Redesigning an antibody against a biotin/lipoyl-binding protein

The surface this antibody covered was a mix of short strands and loops on a biotin/lipoyl-binding protein from Bacillota. The heavy chain lay over a patch rich in acidic side chains, while the light chain met hydrophobic residues and exposed backbone.

The target sequence: MIEVAAPRSGKIREIMVGVGDGVRHNQELLIIESPELSTLILAPETGVVERLYVTEGEQVKTGQLLAWIGISR

The starting antibody Fv: VH: EVQLQQSGAELVKPGASVKLSCTASGFTSTSLIMHWVKQRPEQGLEWIGRINIDKGRIKYDPKFQGKATITADTSSNTAYLQLSSLTSEDTAVYYCARQVLALYWGQGTTLTVSS VL: DIVLTQSQKFMSTSVGDRVSVTCKASQNVSNLFAWYQQKPGQSPKALIYSVSIRHSGVPDRFTGSGSGTDFTLTISNVQSEDLAEYFCQQSGSLPSTFGGGTKLEIK

The two are predicted to dock like this:
């Protein structure tokens, strides 16, 4: 299990994946929008999206858990 | 394999409307974000907007609000771009593109608006 | 809107050369920055996303770099099949915008 946390605060602008999706290392997961800079969140490793804790439009804080990526076969 | 098939070329008169389509097939990903882009030789590439086909969320470039209407049919994995009140400025190639590791583009649809 | 300027509209080079295509943004952009290749008569193809990550199947000779407002696509060991127009794109601020393109000619 690999946790994906918000590297900065902002609003979830887009989520490109859903629970159950296979993802590759560096695959685009979601975008956090902030007044100064939007941030693209990439998959840290190849795996499966096991959980998704946020929805589009949700405000998040630095360190907030966004998703879990499971290493499965 | 994933394929994006766009509707055929259109020749229309000024003032009319047209509805272009883009159908995704062969995909296994749950990523359902489709973009529309206009290309003209001298004005280059212009982002029109995008739709999350699964959730129906749409975003437009304000310049295209009132001109373009993006819709989708989830049962057929098809996105649509409707252009209204056509003028010669709407003559262009229109691409759909799927959001998967940046954009994966369809073949384009040529729209000619002839006065 | 963020304007992306590719100041080099045309570039001419030879097979084996190294070329750099530049893209300057009117304000700071995020890592939501991509490069596309469009060969004559074809639709665009993704080359680079997230500033520097090569899309699947893209040769190692294509590299992306930059940050803030200044971005570069570098093609080393240019091949004859690299004859194309190259576009940058930002999606950090909506509406998403593209650079005006750089046409690469191979002598």
């Amino acid at each position: 299990m690999i946790e994906v946390a918000a590297p900065r605060s902002g609003k979830i602008r887009e989520i490109m994946v859903g629970v159950g999706d296979g993802v590759r290392h560096n695959q685009e997961l979601l975008i956090i929008e902030s007044p100064e800079l939007s941030t693209l969140i990439l998959a840290p490793e190849t795996g499966v999206v096991e959980r998704l804790y946020v929805t589009e439009g949700e405000q998040v804080k630095t360190g907030q858990l966004l998703a879990w990526i499971g290493i499965s076969r | 394999e994933v394929q994006l098939q766009q509707s055929g070329a259109e020749l229309v008169k000024p003032g009319a409307s047209v509805k272009l389509s883009c159908t995704a097939s062969g995909f296994t990903s749950t990523s359902l974000i489709m973009h529309w882009v206009k290309q003209r030789p001298e004005q280059g590439l212009e982002w029109i907007g995008r739709i999350n086909i699964d959730k129906g969320r749409i975003k437009y470039d304000p310049k295209f609000q009132g001109k373009a209407t993006i819709t989708a049919d989830t049962s057929s994995n098809t996105a649509y771009l409707q252009l209204s009140s056509l003028t010669s400025e709407d003559t262009a190639v229109y691409y759909c593109a799927r959001q998967v590791l940046a954009l994966y583009w369809g073949q384009g649809t040529t729209l000619t608006v002839s006065s | 809107d963020i304007v992306l300027t590719q100041s080099q509209k045309f570039m001419s080079t030879s097979v084996g050369d190294r070329v750099s295509v530049t893209c300057k943004a009117s304000q700071n952009v995020s890592n939501l920055f991509a490069w596309y290749q469009q060969k004559p008569g074809q639709s665009p193809k993704a080359l680079i996303y997230s500033v520097s990550i090569r899309h699947s199947g893209v040769p190692d000779r294509f590299t992306g770099s930059g940050s803030g407002t200044d971005f570069t696509l570098t093609i080393s060991n240019v091949q004859s099949e690299d004859l194309a127009e190259y576009f940058c794109q930002q999606s950090g601020s909506l509406p998403s915008t593209f650079g005006g393109g750089t046409k690469l000619e191979i002598k």

Below, H: and L: mark the antibody's heavy and light chains, and residues without a prefix belong to the target. Numbering runs sequentially along each chain. All structures and binding changes here were computed, not measured. A script chose the substitutions, and each variant was built on the best design so far and compared with it.

The first variant was H:V100Y, in CDR-H3, where the valine only grazed E28. It was predicted to be a large gain for binding. The tyrosine rested against Q27, and the backbone of neighboring H:L101 gained a hydrogen bond to E28. The broad ring probably reached a surface that valine could not, steadying the loop. H:Y100 was carried forward.

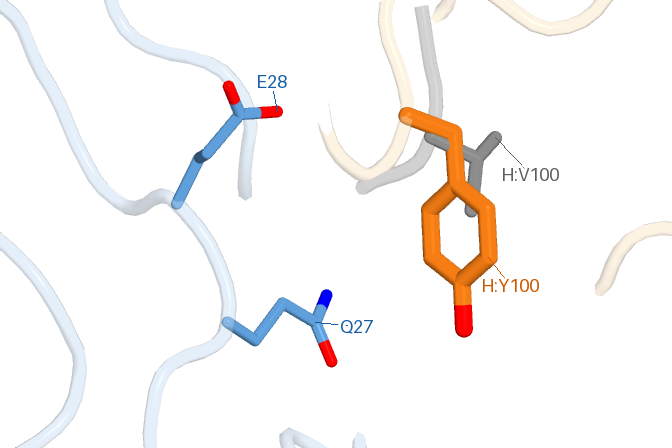
H:V100Y beside Q27 and E28, with the old side chain in gray, the new one in orange and target residues in blue. Here and below, any dashes link polar atoms that lie close in one sampled model; the text goes by what most predictions agree on, which may be fewer bonds.

Next came H:I33Y/H:A102M. The isoleucine in CDR-H1 lay against M16, and the alanine in CDR-H3 hydrogen-bonded to E28 through its backbone. For this variant, the modelled association was disfavored relative to the best design so far. The tyrosine hydrogen-bonded to E14, the methionine found no lasting partner, and the antibody shifted. New salt bridges formed, but CDR-H1 lost hydrogen bonds to D21 and the I15 backbone. The extra bulk may have displaced the antibody, though neither substitution could be blamed individually.

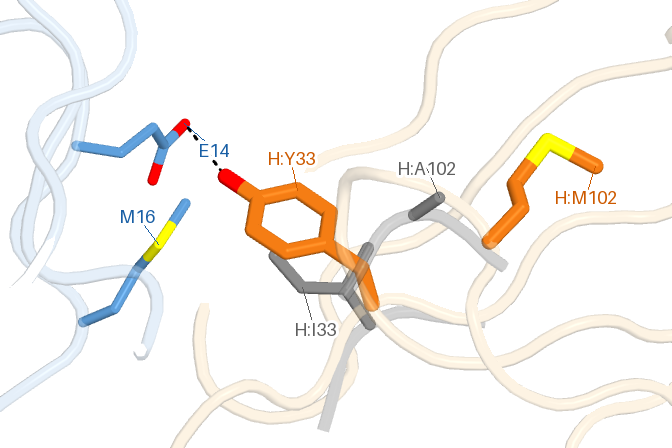
H:I33Y/H:A102M with E14 and M16, the old binder laid onto the new pose.

H:Y100T replaced the ring lying against Q27 with a small, branched side chain. In the prediction, it seemed to hurt binding badly. The antibody could no longer be placed reliably on the target. Threonine is shaped much like the original valine and presumably shared its lack of reach.

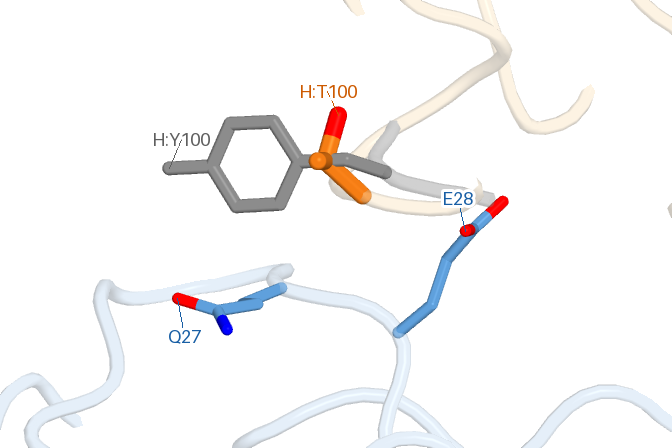
H:Y100T near Q27 and E28.

H:S31N changed a CDR-H1 serine that touched V17 and hydrogen-bonded to the I15 backbone. The model indicated essentially unaltered binding. The asparagine spread across I15, M16 and V17 and bonded to the V17 backbone instead, while H:S29 lost its bond to D21. The gains and losses may have cancelled, and the serine stayed.

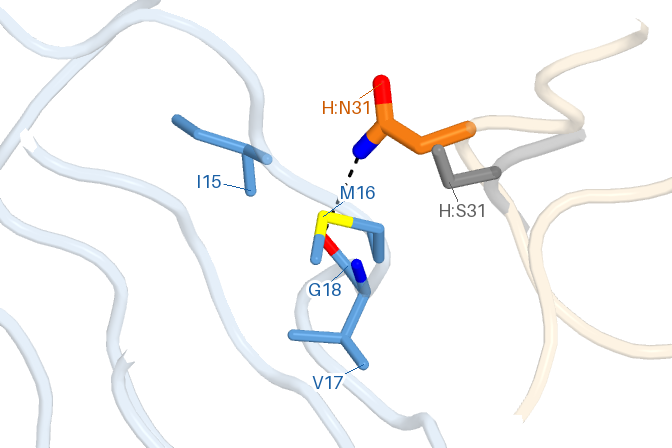
H:S31N alongside I15, M16, V17 and G18.

In H:S29N/H:N52L, the CDR-H1 serine had hydrogen-bonded to D21, and the CDR-H2 asparagine had brushed I15 and E56. With this pair, predicted affinity fell steeply. No dependable binding position emerged. Leucine might have been a poor neighbor for acidic E56, but the two effects could not be separated.

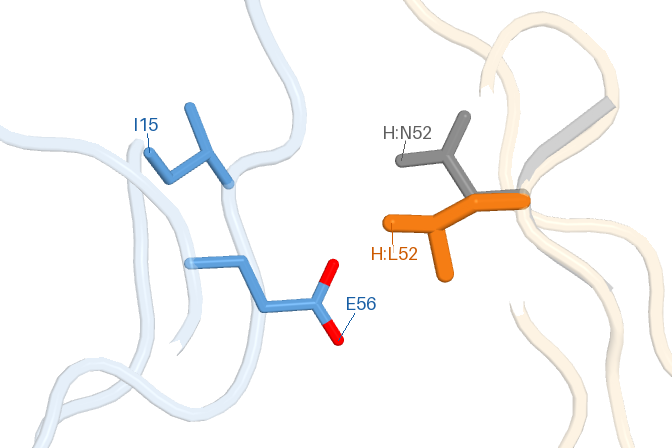
H:N52L near I15 and E56, the variant laid onto the earlier design's pose.

H:S29T/L:N31M changed that same D21 partner, along with a CDR-L1 asparagine that leaned on L40 and hydrogen-bonded to its backbone. It was computed to be a large loss for binding. The arrangement of the complex became uncertain. Threonine keeps a hydroxyl, whereas methionine cannot replace an amide's hydrogen bonding, which made the light-chain substitution a plausible but unproven cause.

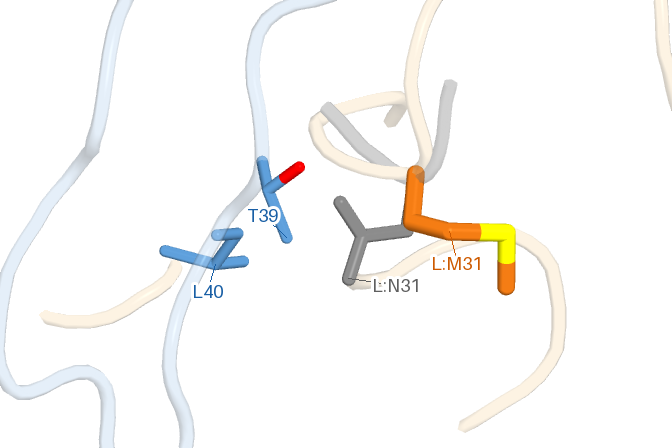
L:N31M near T39 and L40, the variant laid onto the earlier design's pose.

H:S29K altered the serine at D21 by itself. The predicted association was on par with the best design so far. The lysine lay along D21 and hydrogen-bonded to the G22 backbone, while L:Y49 lost touch with E28. The serine's own bond thus looked replaceable, although the substitution was not kept.

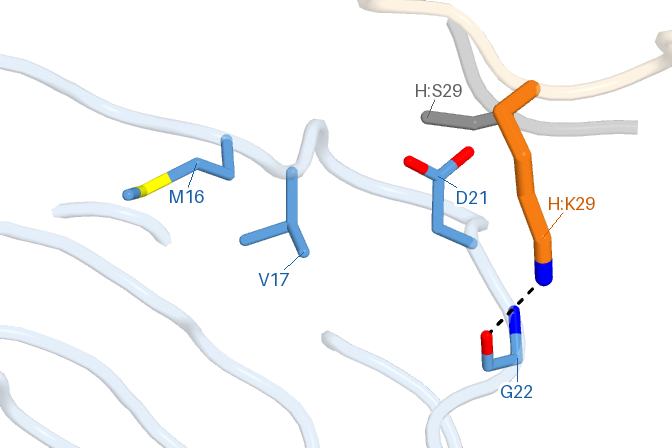
H:S29K with M16, V17, D21 and G22.

H:Y100K swapped the ring on Q27 for a flexible, positively charged chain. By the model's estimate, it seemed to hurt binding severely. The lysine hardly met Q27 or E28, and a new bond from H:R50 to the R13 backbone did not compensate. Even beside a glutamate, length and charge were apparently no substitute for a flat packing surface.

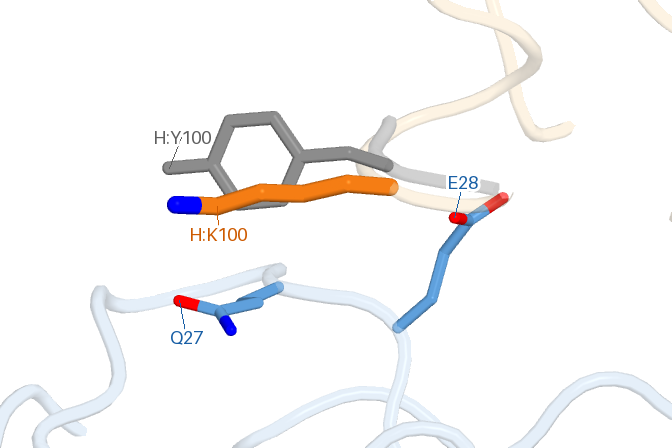
H:Y100K beside Q27 and E28.

L:S30H/L:S50V changed two light-chain serines. L:S30 touched L37 and hydrogen-bonded to the S38 backbone, while L:S50, in CDR-L2, skimmed L40 and L42. The calculation pointed to greatly impaired binding. It gave no trustworthy placement for the antibody. Either larger side chain might have crowded the target, and histidine might also have disrupted the bond to S38.

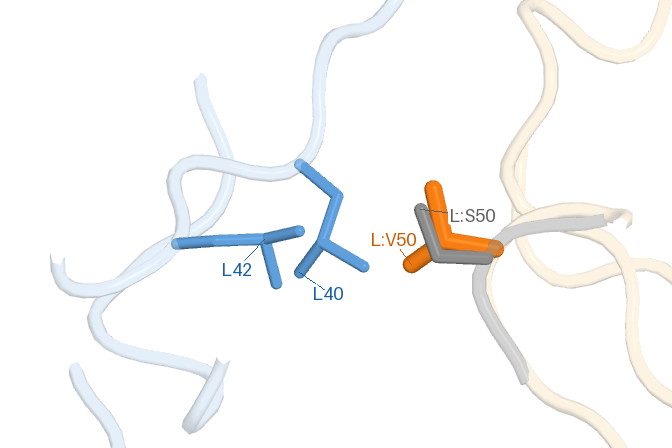
L:S50V near L40 and L42, the variant laid onto the earlier design's pose.

H:D54A/L:S91A combined a CDR-H2 aspartate that had no regular target contact with a CDR-L3 serine whose backbone hydrogen-bonded to R13. With these substitutions, the expected affinity rose. H:A54 remained out of contact, and L:A91 kept the backbone bond. Elsewhere, H:T30 settled against D21 and H:S31 against M16, while the H:S31 bond to I15 and the L:Y49 contact with E28 disappeared. Removing a negative charge near an acidic surface may have helped, as might dropping an unneeded hydroxyl, but the contacts did not settle which mattered. Both alanines were carried forward.

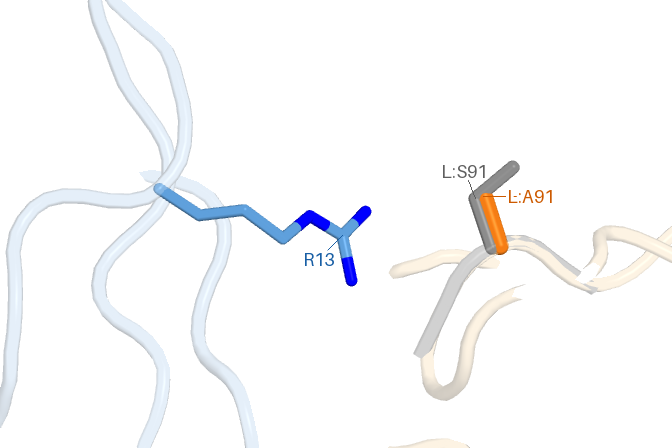
L:S91A next to R13.

H:R57H replaced a CDR-H2 arginine that formed a salt bridge with E56. It was predicted to be binding-neutral. The histidine touched and hydrogen-bonded to E56, H:R50 picked up a salt bridge to that glutamate, and L:Y49 returned to E28. The second arginine probably covered for the lost charge. H:R57 was retained.

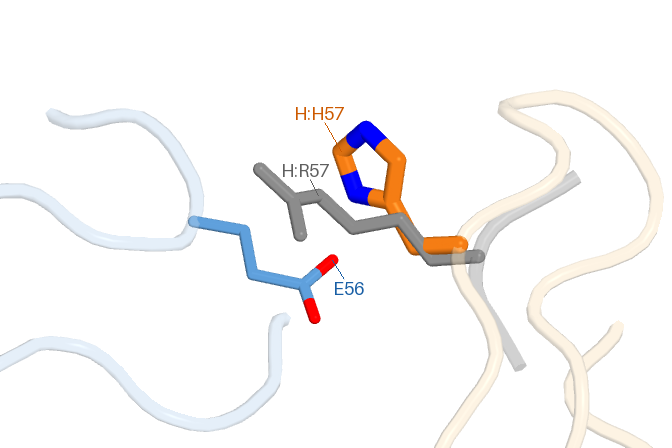
H:R57H next to E56.

L:G92L added a side chain to a CDR-L3 glycine whose backbone hydrogen-bonded to R13 and S38. The computed association was strongly disfavored relative to the best design so far. The model could not settle on a bound arrangement. A bulky, purely hydrophobic group may have been hard to fit among these polar backbone contacts.

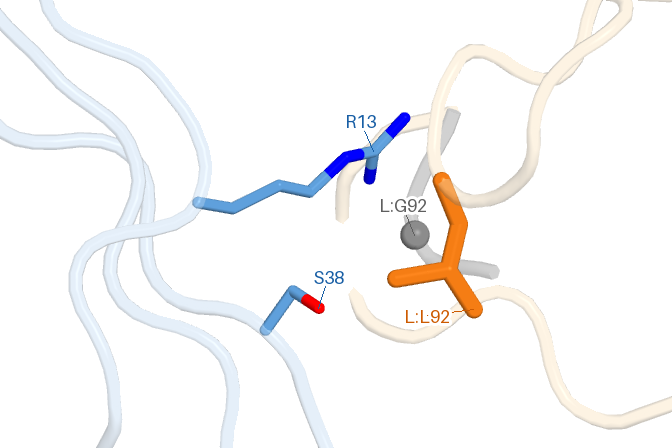
L:G92L with R13 and S38.

L:A91V enlarged the adjacent alanine, which also bonded to R13 through its backbone. In the model, it seemed to hurt binding greatly. That bond survived, but H:S31 came away from M16 and H:I33 from E14. Since serine and alanine had both fitted, valine's branch probably exceeded the available room and disturbed how the two chains sat on the target.

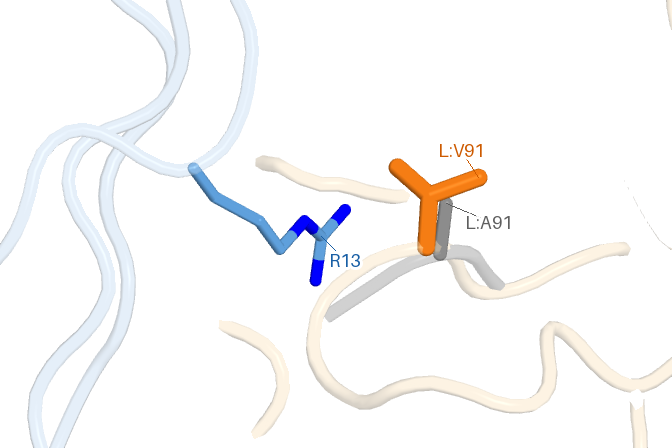
L:A91V next to R13.

H:T30L/H:L101K involved two heavy-chain loops. The threonine lay against D21 and hydrogen-bonded to it through both side chain and backbone, while the leucine touched Q27 and made a backbone bond to E28. The prediction was impaired binding. The lysine preserved the contacts at position 101, but H:L30 moved against G20 and kept only the backbone bond to D21. Losing the hydroxyl was the likelier cost, though it was not tested alone.

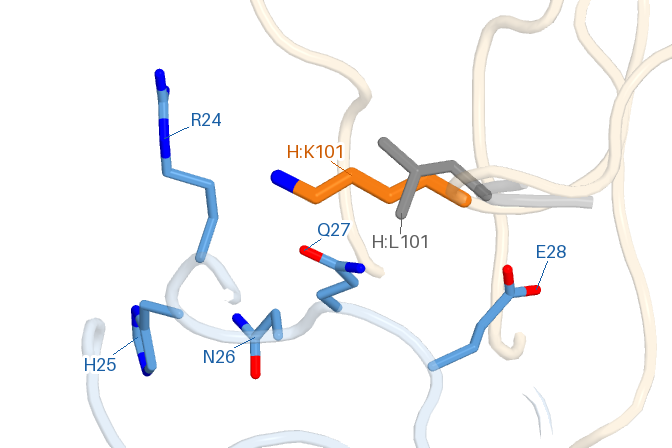
H:L101K with R24, H25, N26, Q27 and E28.

L:I53E put a negative charge in CDR-L2, where the isoleucine rested on N26. With this substitution, modelled affinity fell sharply. No reliable complex was obtained. Glutamate probably gave up useful packing, and its charge may have been unwelcome near hydrophobic L42 on an already acidic target.

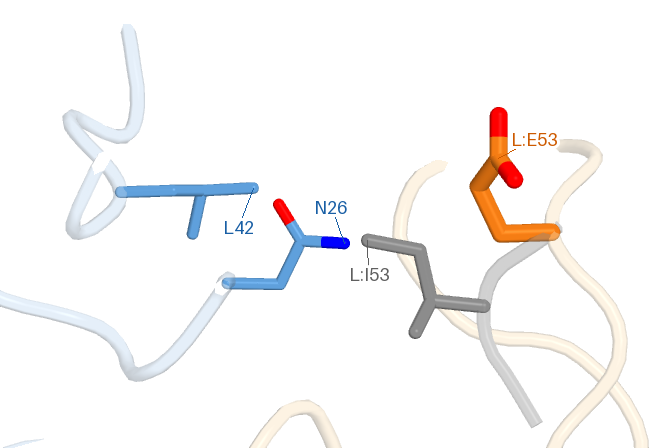
L:I53E near N26 and L42.

L:G92N returned to the glycine whose backbone bonded to R13 and S38. It was predicted to be a gain for binding. The asparagine kept those bonds, touched L37 and added a side-chain hydrogen bond to the S38 backbone. Meanwhile, L:N28 and L:S30 lost contact with L37, and L:L32 with T39. Asparagine and leucine are broadly similar in size, so the difference between them probably lay in the amide's ability to pair with exposed backbone. The substitution was kept.

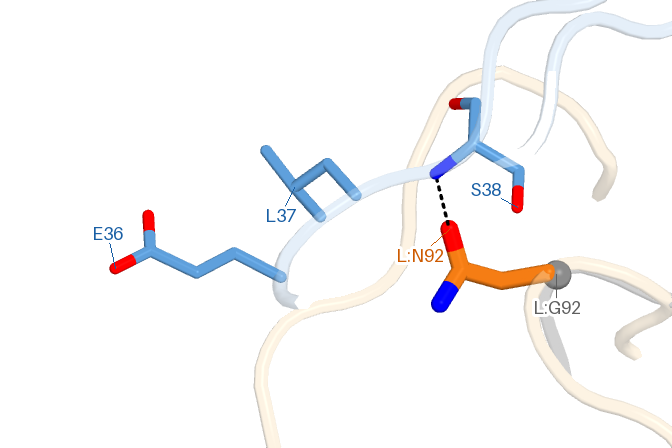
L:G92N with E36, L37 and S38.

The best design overall carried H:D54A/H:V100Y/L:S91A/L:G92N. It was predicted to bind far better than the starting antibody, with a confidently modelled interface.

Its sequence: VH: EVQLQQSGAELVKPGASVKLSCTASGFTSTSLIMHWVKQRPEQGLEWIGRINIAKGRIKYDPKFQGKATITADTSSNTAYLQLSSLTSEDTAVYYCARQYLALYWGQGTTLTVSS VL: DIVLTQSQKFMSTSVGDRVSVTCKASQNVSNLFAWYQQKPGQSPKALIYSVSIRHSGVPDRFTGSGSGTDFTLTISNVQSEDLAEYFCQQANSLPSTFGGGTKLEIK

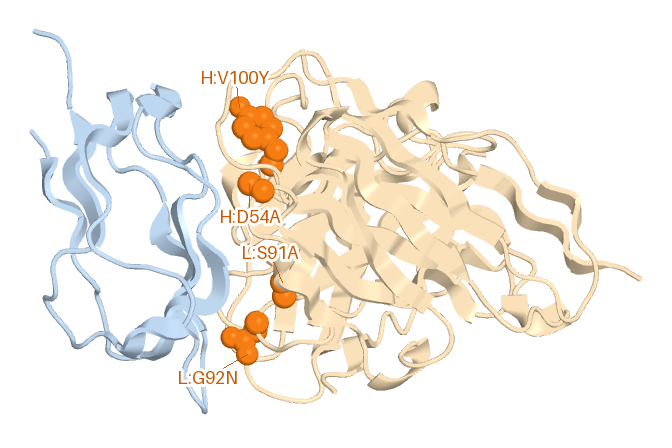
The final complex, with the target in pale blue, the binder in pale orange and side chains that differ from the start as orange spheres.

For this target, the predictions favored an aromatic ring at H:100 against Q27, with the neighboring CDR-H3 backbone bonded to E28. Small branched residues and lysine did much worse there. At R13 and S38, they favored a small residue at L:91 and a hydrogen-bonding amide at L:92, and argued against valine at the former and leucine at the latter. Opposite N26, they preferred hydrophobic isoleucine at L:53 to an acid.

The acidic patch was met by H:R50 at E14, H:T30 at D21 and H:R57 at E56, with histidine tolerated at H:57 and some latitude at H:29 and H:31. Evidence from paired substitutions was less certain, but it favored keeping the hydroxyl at H:30, the polar backbone partners at L:30 and L:31, and an uncharged residue at H:54, while avoiding extra bulk at H:33, H:102 and L:50.